The target is a BNR repeat-like domain protein from Rickettsia argasii, and the sequence used here may represent one domain of it.

Target sequence: MSSNPQIFQKGYRGFIQPTLVTGDSQNKIIMLVRPRKTDPLIPTYIHRSMSLDKGIHWNNLEPINLLNPDSAIDAINLSSNTLLLAYNRVINHLKSRNILSLAISYDEGLNYYPIIIKNSIYPEGDIEYSNILSEEYSYPAIIMNPDNNEIHVIYTFNRINLKHKVFQLLPK

Its binding site is made of loops, which present exposed backbone alongside polar and nonpolar side chains. The binder is a nanobody of 113 residues, numbered sequentially along the chain and not by an antibody scheme.

Starting nanobody: QVQLQESGGGLVQAGGSLRLSCAASGNIVGKTYNGWYRQAPGKEREFVAAIFAGGGTDYADSVKGRFTISRDNAKNTVYLQMNSLKPEDTAVYYCASGGGRYWGQGTQVTVSS

Computed backbone of the complex, before any changes:
Amino acid sequence: MSSNPQIFQKGYRGFIQPTLVTGDSQNKIIMLVRPRKTDPLIPTYIHRSMSLDKGIHWNNLEPINLLNPDSAIDAINLSSNTLLLAYNRVINHLKSRNILSLAISYDEGLNYYPIIIKNSIYPEGDIEYSNILSEEYSYPAIIMNPDNNEIHVIYTFNRINLKHKVFQLLPK
Amino acid sequence: QVQLQESGGGLVQAGGSLRLSCAASGNIVGKTYNGWYRQAPGKEREFVAAIFAGGGTDYADSVKGRFTISRDNAKNTVYLQMNSLKPEDTAVYYCASGGGRYWGQGTQVTVSS
């Protein structure tokens, strides 16, 4: 009875805009996906699914402990079980795209920690922060150059412009 | 198919404490999202607390610092420790499991002033 991940859960209209990373074995794929918001009284989280057979079968989508303001995400592998996620960080369940952040997982996307960025003025892994809730940093795309550990993130600013930031990960 | 049974509700005076339990019939606690929700008379169901498969937790602002969600994976049970209870905490409390796919029938909590 395994096919695609379960799409419809109570309080959601579905899940869209997936991103894929590999797991700790060659057949293992991790999917991260944003929900489509439907119920304002239910917290909205990024969801995760996993395949053990190169995407032939997927387990049910499960929420992870990262709130999502109905916004796109992107993830890449840093190693076989370590991933980097670009997402909009939500404070106090306020659904706004005014904060864009990077987080790292060491356990295939189950738990996340703010990334430490050299010379950042933001302690929470934020790469954009605005006190103006209507300001928007959205649709991130992220890559890493493994030769020099440079992280490149490109994203939309206020639905008008593109921004590009480059970071170096601290070694520890 | 997973069945959930809440227990531990009751009548308590303001300032008191209660511990709710949610026992699952399947081996699901620790493998999926588990949450507590509540519904007061005449109000919509609202989020209270969650514990995720990875072990992290989240709380509604109205209960943060007073309520603690936890789990015992060996007993396949999720708990909600409720301290410093207020009359506005009066509600039927529901547990959810399997990412929100399974729900219990609820347990009444009544906080008297």

At the outset, the target's stretch from Asn60 to Asn65 meets all three of the binder's complementarity-determining regions (CDRs). CDR2 also reaches the target's Tyr45, His93 and Asn111, while the binder's framework residues Tyr37 and Phe47 rest on the target's Ile42 and Pro43, respectively. All structures here are predicted, and every effect reflects a computed assessment of the interface, not a measurement. Each mutant is made from, and compared with, the best design so far, called the incumbent.

## Mutant 1: glycine at 101

The first substitution puts glycine in place of Arg101 in CDR3. The arginine lies against the target's Asn60, hydrogen-bonds to the backbone of Leu61 and forms a salt bridge with Glu62.

Predicted affinity is essentially unchanged, and the starting design stays. Gly101 only grazes the target's Phe8, the pose shifts, and binder Thr32 goes from packing against target Glu62 to hydrogen-bonding with it. This rearrangement may offset the loss of the arginine's contacts.

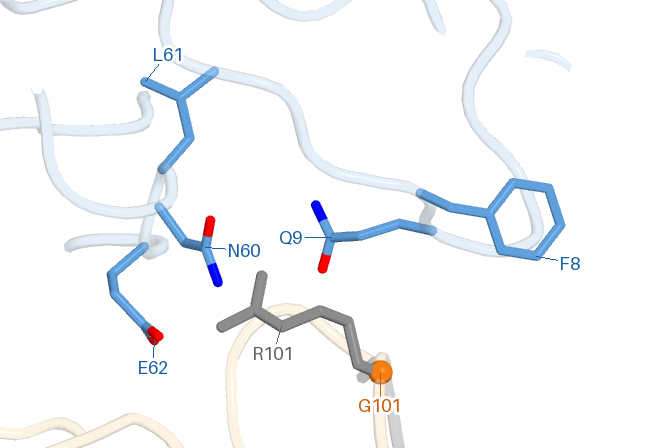
Glycine (orange) in place of Arg101 (gray), with target residues in blue, including Phe8, Asn60, Leu61 and Glu62. Each close-up shows one of several predicted models, with close polar atoms joined by dashes; some don't hold up in repeat predictions, and the text doesn't count them.

## Mutant 2: histidine at 33

This mutant has histidine in place of Tyr33, a CDR1 residue that packs against the target's Pro63 and makes a backbone hydrogen bond to Glu62.

It ranks worse and is set aside. Histidine keeps both contacts, and binder Thr32 again switches to a hydrogen bond with target Glu62. The contacts do not explain the loss, though a smaller, more polar ring may cover proline less well.

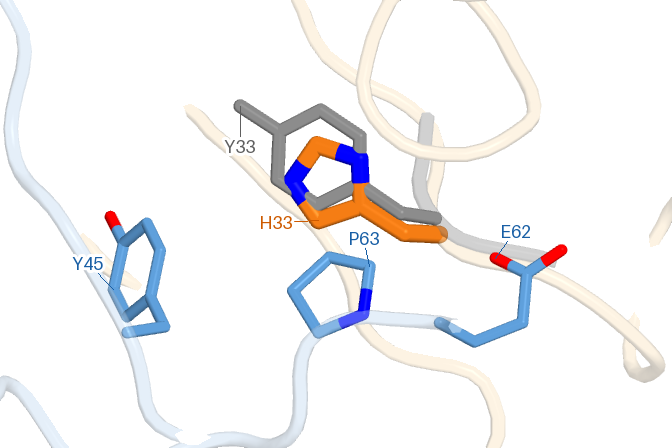
Histidine in place of Tyr33, with the target's Tyr45, Glu62 and Pro63.

## Mutant 3: asparagine at 33

Asparagine in place of Tyr33 exchanges the ring beside the target's Glu62 and Pro63 for a short amide.

Predicted affinity falls sharply, and tyrosine stays. The complex cannot be modelled reliably, so no new contacts can be assigned. Since histidine costs less, a flat aromatic face against the proline probably matters.

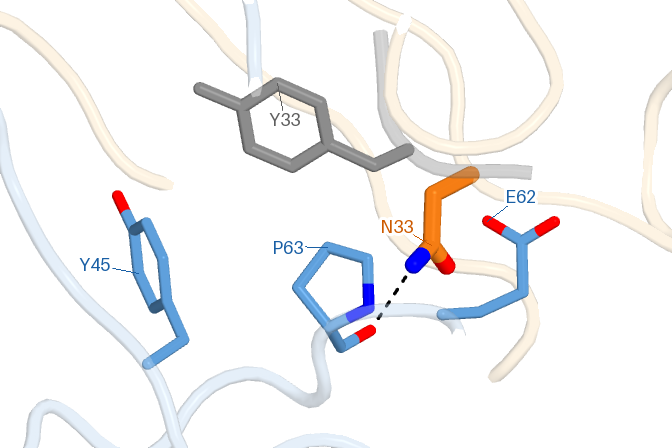
Asparagine in place of Tyr33, near the target's Tyr45, Glu62 and Pro63.

## Mutant 4: asparagine at 56

In CDR2, asparagine goes in place of Gly56, which only brushes the target's Asn65 and Asn111.

The substitution is computed to be unfavorable and is dropped. Yet the new side chain packs against Asn65 and hydrogen-bonds to Asn111, while binder Thr32 trades its packing on target Glu62 for a hydrogen bond. The added contacts may come at the price of crowding, or of straining a backbone shape that glycine adopts easily.

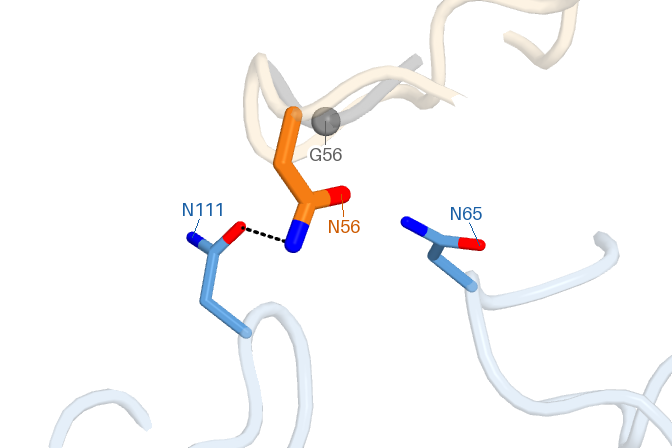
Asparagine in place of Gly56, with the target's Asn65 and Asn111.

## Mutant 5: methionine at 52

Here methionine stands in place of Phe52, whose ring extends from CDR2 to the target's Tyr45, Pro63, Ile64 and Asn65.

The mutant underperforms badly in silico, leaving the starting design as incumbent. No dependable binding geometry emerges. Methionine is hydrophobic but flexible, which suggests that this patch needs the rigid, flat shape of a ring as well as nonpolar surface.

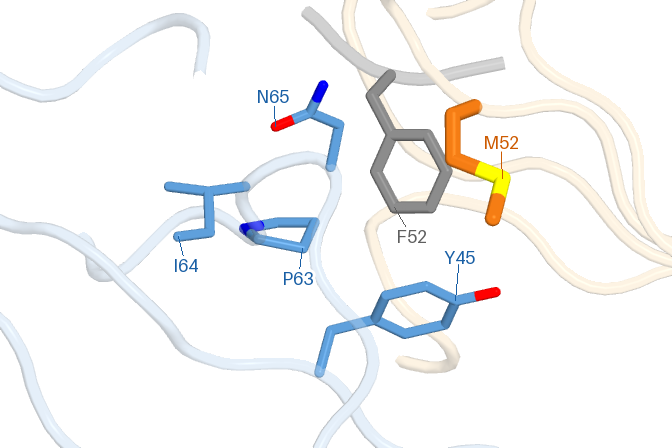
Methionine in place of Phe52, with the target's Tyr45, Pro63, Ile64 and Asn65.

## Mutant 6: leucine at 100

Leucine is put in place of Gly100, a CDR3 residue with no consistent contact with the target.

Predicted affinity rises, and this mutant becomes the incumbent. Leu100 packs against the target's Lys10 and Tyr12 and makes a backbone hydrogen bond to Gln9. The binder's framework also engages target Leu41, through packing by Glu46 and a hydrogen bond between the backbones at Phe47. The lysine's aliphatic stem and the tyrosine ring are suitable partners for leucine, which probably anchors CDR3 on them and may also make the glycine-rich loop less mobile.

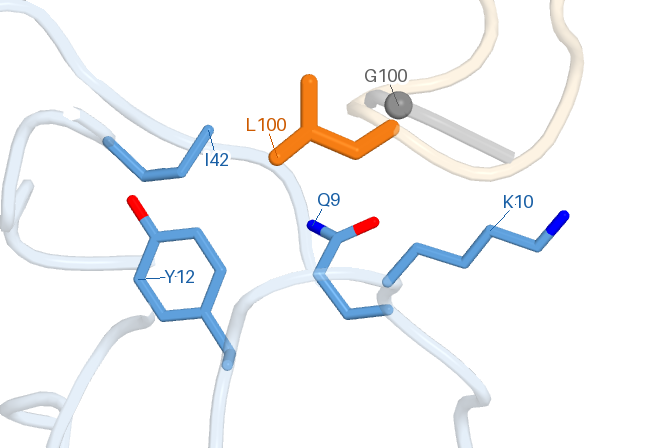
Leucine in place of Gly100, with the target's Gln9, Lys10, Tyr12 and Ile42.

## Mutant 7: glycine at 101, beside Leu100

Glycine in place of Arg101 returns, now in the design carrying Leu100. The arginine still touches the target's Asn60, Leu61 and Glu62.

This time the mutant ranks worse, so arginine is retained. Gly101 scarcely reaches target Phe8, and its neighbors loosen: Gly99 loses a backbone hydrogen bond to target Glu62, and Leu100 loses its hold on target Gln9 and Lys10. Arginine apparently helps position the loop for leucine. A substitution that is neutral in one background can thus be costly in another.

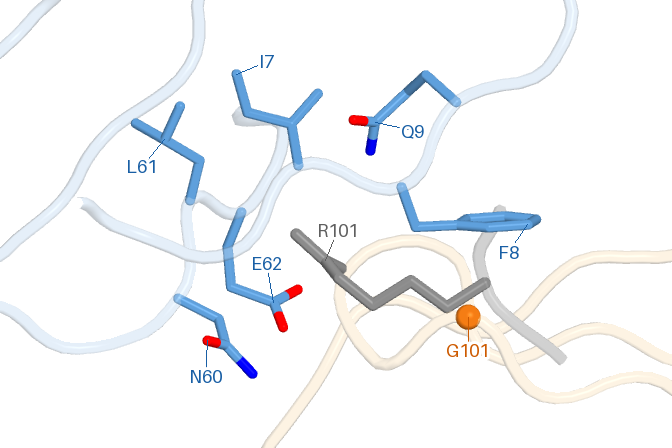
Glycine in place of Arg101, with the target's Ile7 to Gln9 and Asn60 to Glu62.

## Mutant 8: phenylalanine at 33

Phenylalanine in place of Tyr33 removes only a hydroxyl group. In this incumbent, the tyrosine touches the target's Tyr45 as well as Glu62 and Pro63.

Predicted affinity falls, and the substitution is not kept. The backbone hydrogen bond to Glu62 and the packing against Pro63 survive, but the contact with Tyr45 does not. The hydroxyl may supply reach or polarity that a bare ring lacks.

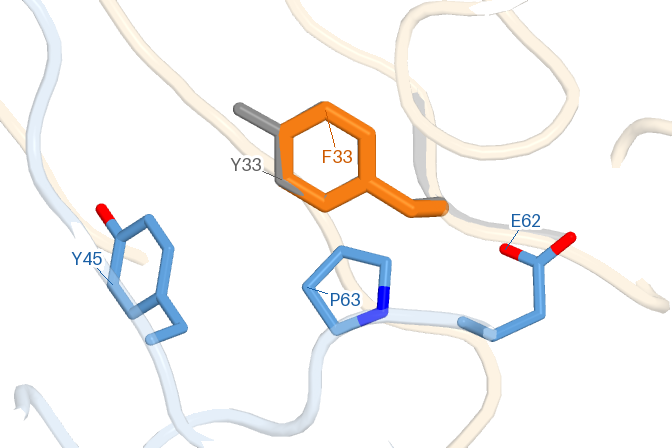
Phenylalanine in place of Tyr33, with the target's Tyr45, Glu62 and Pro63.

## Mutant 9: arginine at 50

This mutant carries arginine in place of Ala50, a CDR2 residue in marginal contact with the target's Tyr45.

The change is computed to be strongly unfavorable and is discarded. The binder can no longer be placed with confidence. Alanine's light contact need not mean spare room, and a long, charged side chain probably cannot fit or stay solvated here.

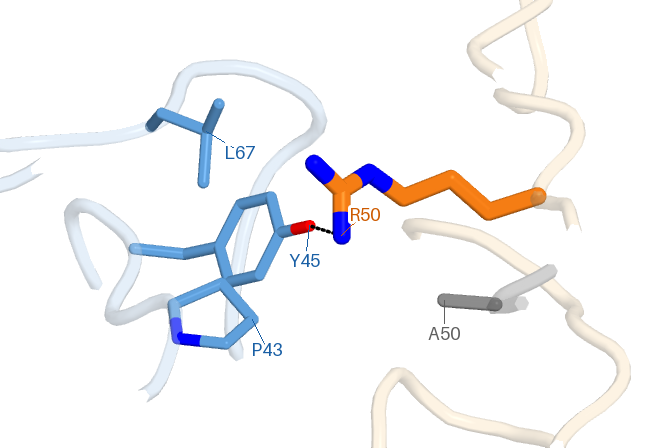
Arginine in place of Ala50, with the target's Pro43, Tyr45 and Leu67.

## Mutant 10: histidine at 52

Histidine in place of Phe52 changes the ring that meets the target's Tyr45, Pro63, Ile64 and Asn65.

The mutant ranks far worse, and phenylalanine stays. Its pose is too uncertain to interpret. Methionine offers hydrophobicity without a ring and histidine a ring with little hydrophobicity, so the position seems to require both.

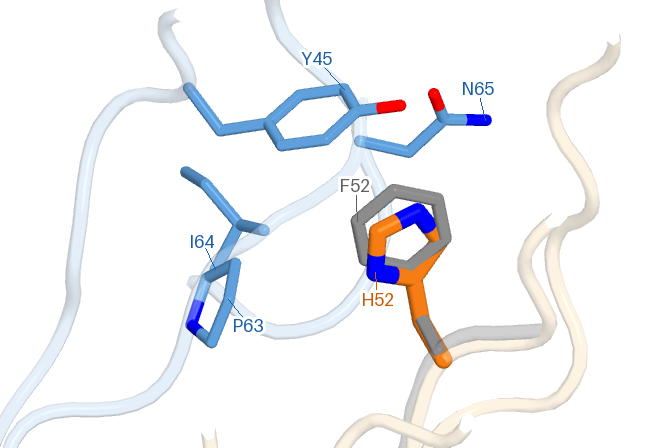
Histidine in place of Phe52, overlaid on the incumbent's pose, with the target's Tyr45, Pro63, Ile64 and Asn65.

## Mutant 11: leucine at 56

Leucine in place of Gly56 adds a nonpolar side chain where the binder lightly touches the target's Asn65 and Asn111.

It underperforms the incumbent in silico and is left behind. Leucine packs against both asparagines, but binder Thr57 loses its backbone hydrogen bond to Asn65. As with asparagine at this position, the extra bulk may disturb the close approach of CDR2.

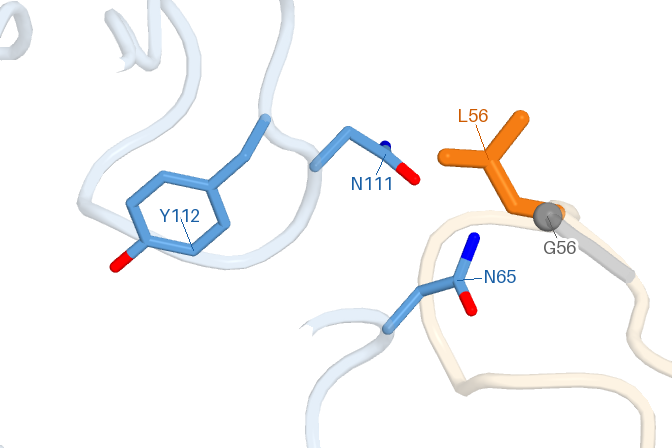
Leucine in place of Gly56, with the target's Asn65, Asn111 and Tyr112.

## Mutant 12: arginine at 56

Arginine in place of Gly56 brings length and positive charge to the same glancing contact with the target's Asn65 and Asn111.

Predicted affinity falls steeply, so glycine remains. There is no trustworthy model of the complex. With polar, nonpolar and charged replacements all disfavored, the likely requirement is glycine's small size or its backbone freedom.

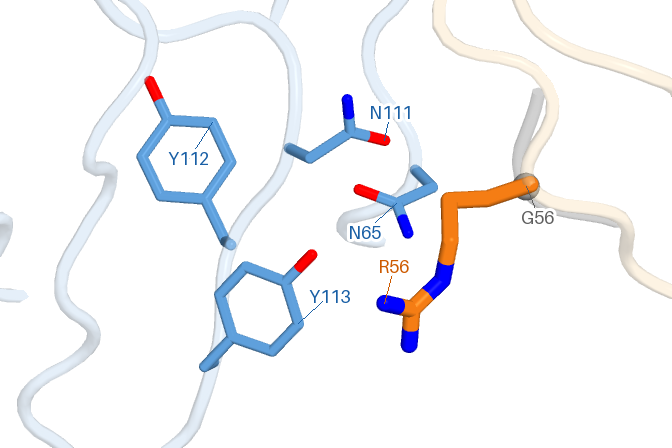
Arginine in place of Gly56, with the target's Asn65, Asn111, Tyr112 and Tyr113.

## Mutant 13: serine at 58

Serine goes in place of Asp58, a CDR2 residue that both packs against the target's Tyr45 and hydrogen-bonds to it.

The result ranks far below the incumbent and is not adopted. The prediction settles on no reliable arrangement. A carboxylate is a good acceptor for a tyrosine hydroxyl, and the shorter, neutral serine probably cannot take over that role.

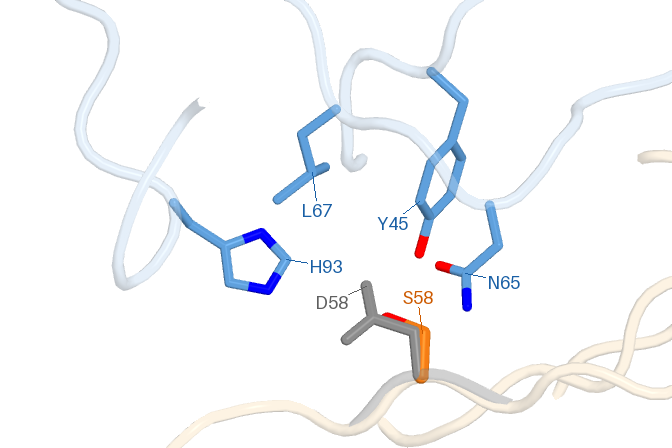
Serine in place of Asp58, overlaid on the incumbent's pose, with the target's Tyr45, Asn65, Leu67 and His93.

## Mutant 14: aspartate at 28

Aspartate in place of Ile28 puts a charge at a CDR1 position that makes no lasting contact with the target.

The mutant outperforms the incumbent in silico and succeeds it, carrying both Asp28 and Leu100 forward. Aspartate makes no lasting contact either. Elsewhere, binder Thr32 exchanges packing for a hydrogen bond with target Glu62, and binder Gly99 loses its backbone bond to that residue. An indirect effect on CDR1 is possible, but the same Thr32 switch occurs in mutants that rank worse, so the contacts leave the gain unexplained.

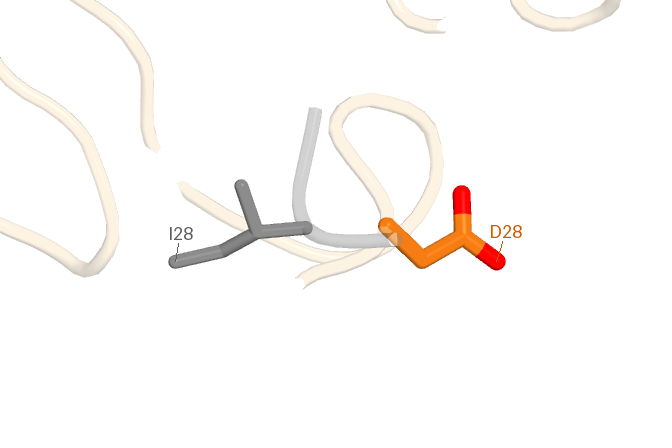
Aspartate in place of Ile28, with no target residue near enough to be drawn.

## Mutant 15: leucine at 102

In CDR3, leucine stands in place of Tyr102, which rests against the target's Ile7.

The two designs rank about level, and the incumbent is kept. Leucine makes no persistent contact with the target, suggesting that the tyrosine's packing against Ile7 contributes little.

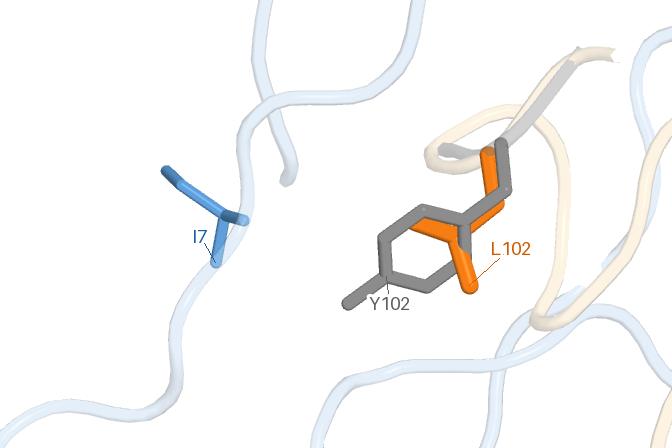
Leucine in place of Tyr102, with the target's Ile7.

## Mutant 16: phenylalanine at 100

Phenylalanine is put in place of Leu100. The leucine now packs against the target's Gln9, Lys10 and Tyr12, and its backbone hydrogen-bonds to Gln9 and to the backbone of Lys10.

The substitution is computed to be unfavorable, and leucine stays. The ring keeps the packing and the Gln9 bond and also reaches the target's Ile42, Tyr45 and Pro63. Binder Tyr33 and Tyr37 gain contacts with target Tyr45 and Pro43, respectively. However, the backbone pairing with Lys10 disappears, as does that between binder Phe47 and target Leu41. The larger residue may shift the interface enough to break hydrogen bonds worth more than the added packing.

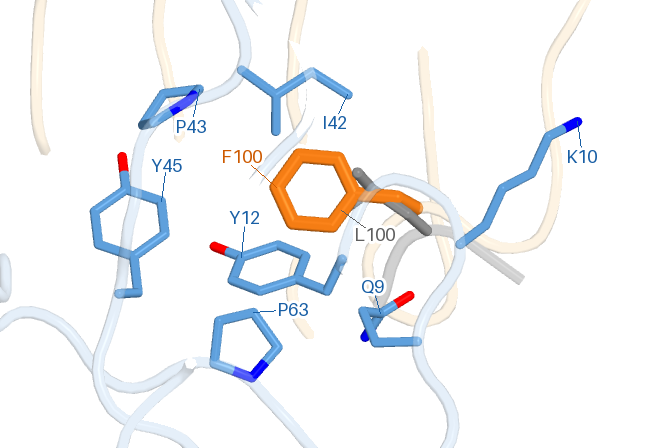
Phenylalanine in place of Leu100, with target residues including Gln9, Lys10, Tyr12, Ile42, Tyr45 and Pro63.

## Mutant 17: lysine at 33

Lysine in place of Tyr33 sets a flexible, charged chain where the tyrosine covers target Pro63 and makes a backbone hydrogen bond to Glu62.

Predicted affinity falls by a wide margin, and the incumbent stands. Lysine still touches Pro63 but loses the bond to Glu62. Binder Glu46 and Phe47 let go of target Leu41, and binder Gly54 loses its bond to target Asn111, although binder Arg101 gains a salt bridge with Glu62. The two nonaromatic replacements at position 33 cost the most, suggesting that the ring helps seat the wider interface.

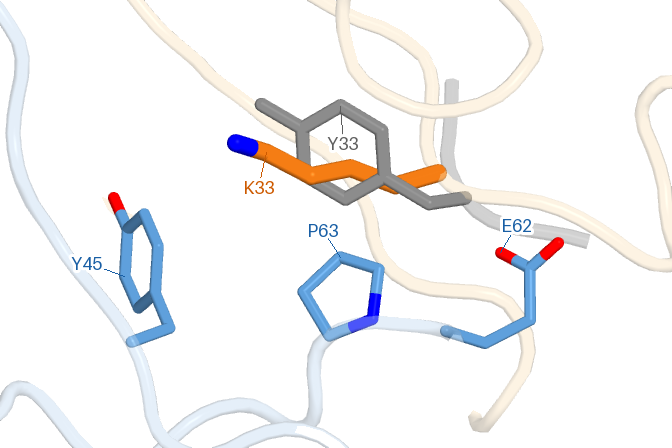
Lysine in place of Tyr33, with the target's Tyr45, Glu62 and Pro63.

## The final design and the target's preferences

The best design has leucine in place of Gly100 and aspartate in place of Ile28. It ranks far better than the starting nanobody, and its interface is predicted with confidence.

Final nanobody: QVQLQESGGGLVQAGGSLRLSCAASGNDVGKTYNGWYRQAPGKEREFVAAIFAGGGTDYADSVKGRFTISRDNAKNTVYLQMNSLKPEDTAVYYCASGGLRYWGQGTQVTVSS

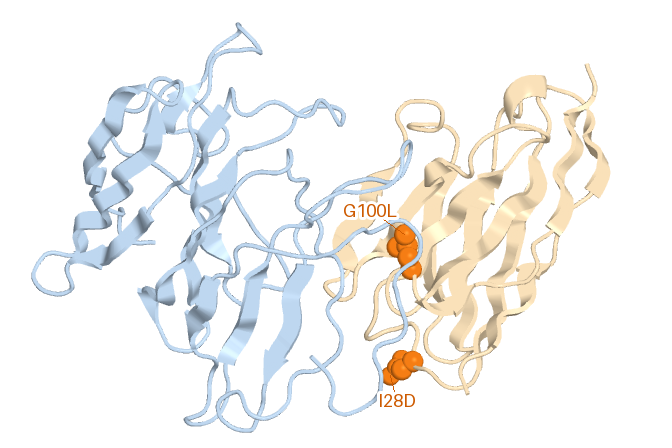
The final complex, with the target in pale blue, the binder in pale orange, and the Asp28 and Leu100 side chains as orange spheres.

The predictions favor a binder that meets the target's Tyr45 and its Glu62 to Asn65 stretch with tyrosine at 33, a nonpolar aromatic ring at 52 and a carboxylate at 58. Nearby, they favor small residues: alanine over arginine at 50, and glycine over every replacement tried at 56.

In CDR3, they favor leucine at 100 against the target's Gln9, Lys10 and Tyr12, supported by arginine at 101, while position 102 accepts either tyrosine or leucine. Away from the contact surface, aspartate is preferred to isoleucine at 28. The binder's framework also meets the target's Leu41 to Pro43, though no substitution tests those framework residues.

The predictions argue against removing the rings at 33 and 52, adding bulk at 50 or 56, shortening the acid at 58 to serine, and enlarging Leu100 to phenylalanine. Extra contacts alone do not raise predicted affinity at this site, particularly when backbone hydrogen bonds are lost in making them.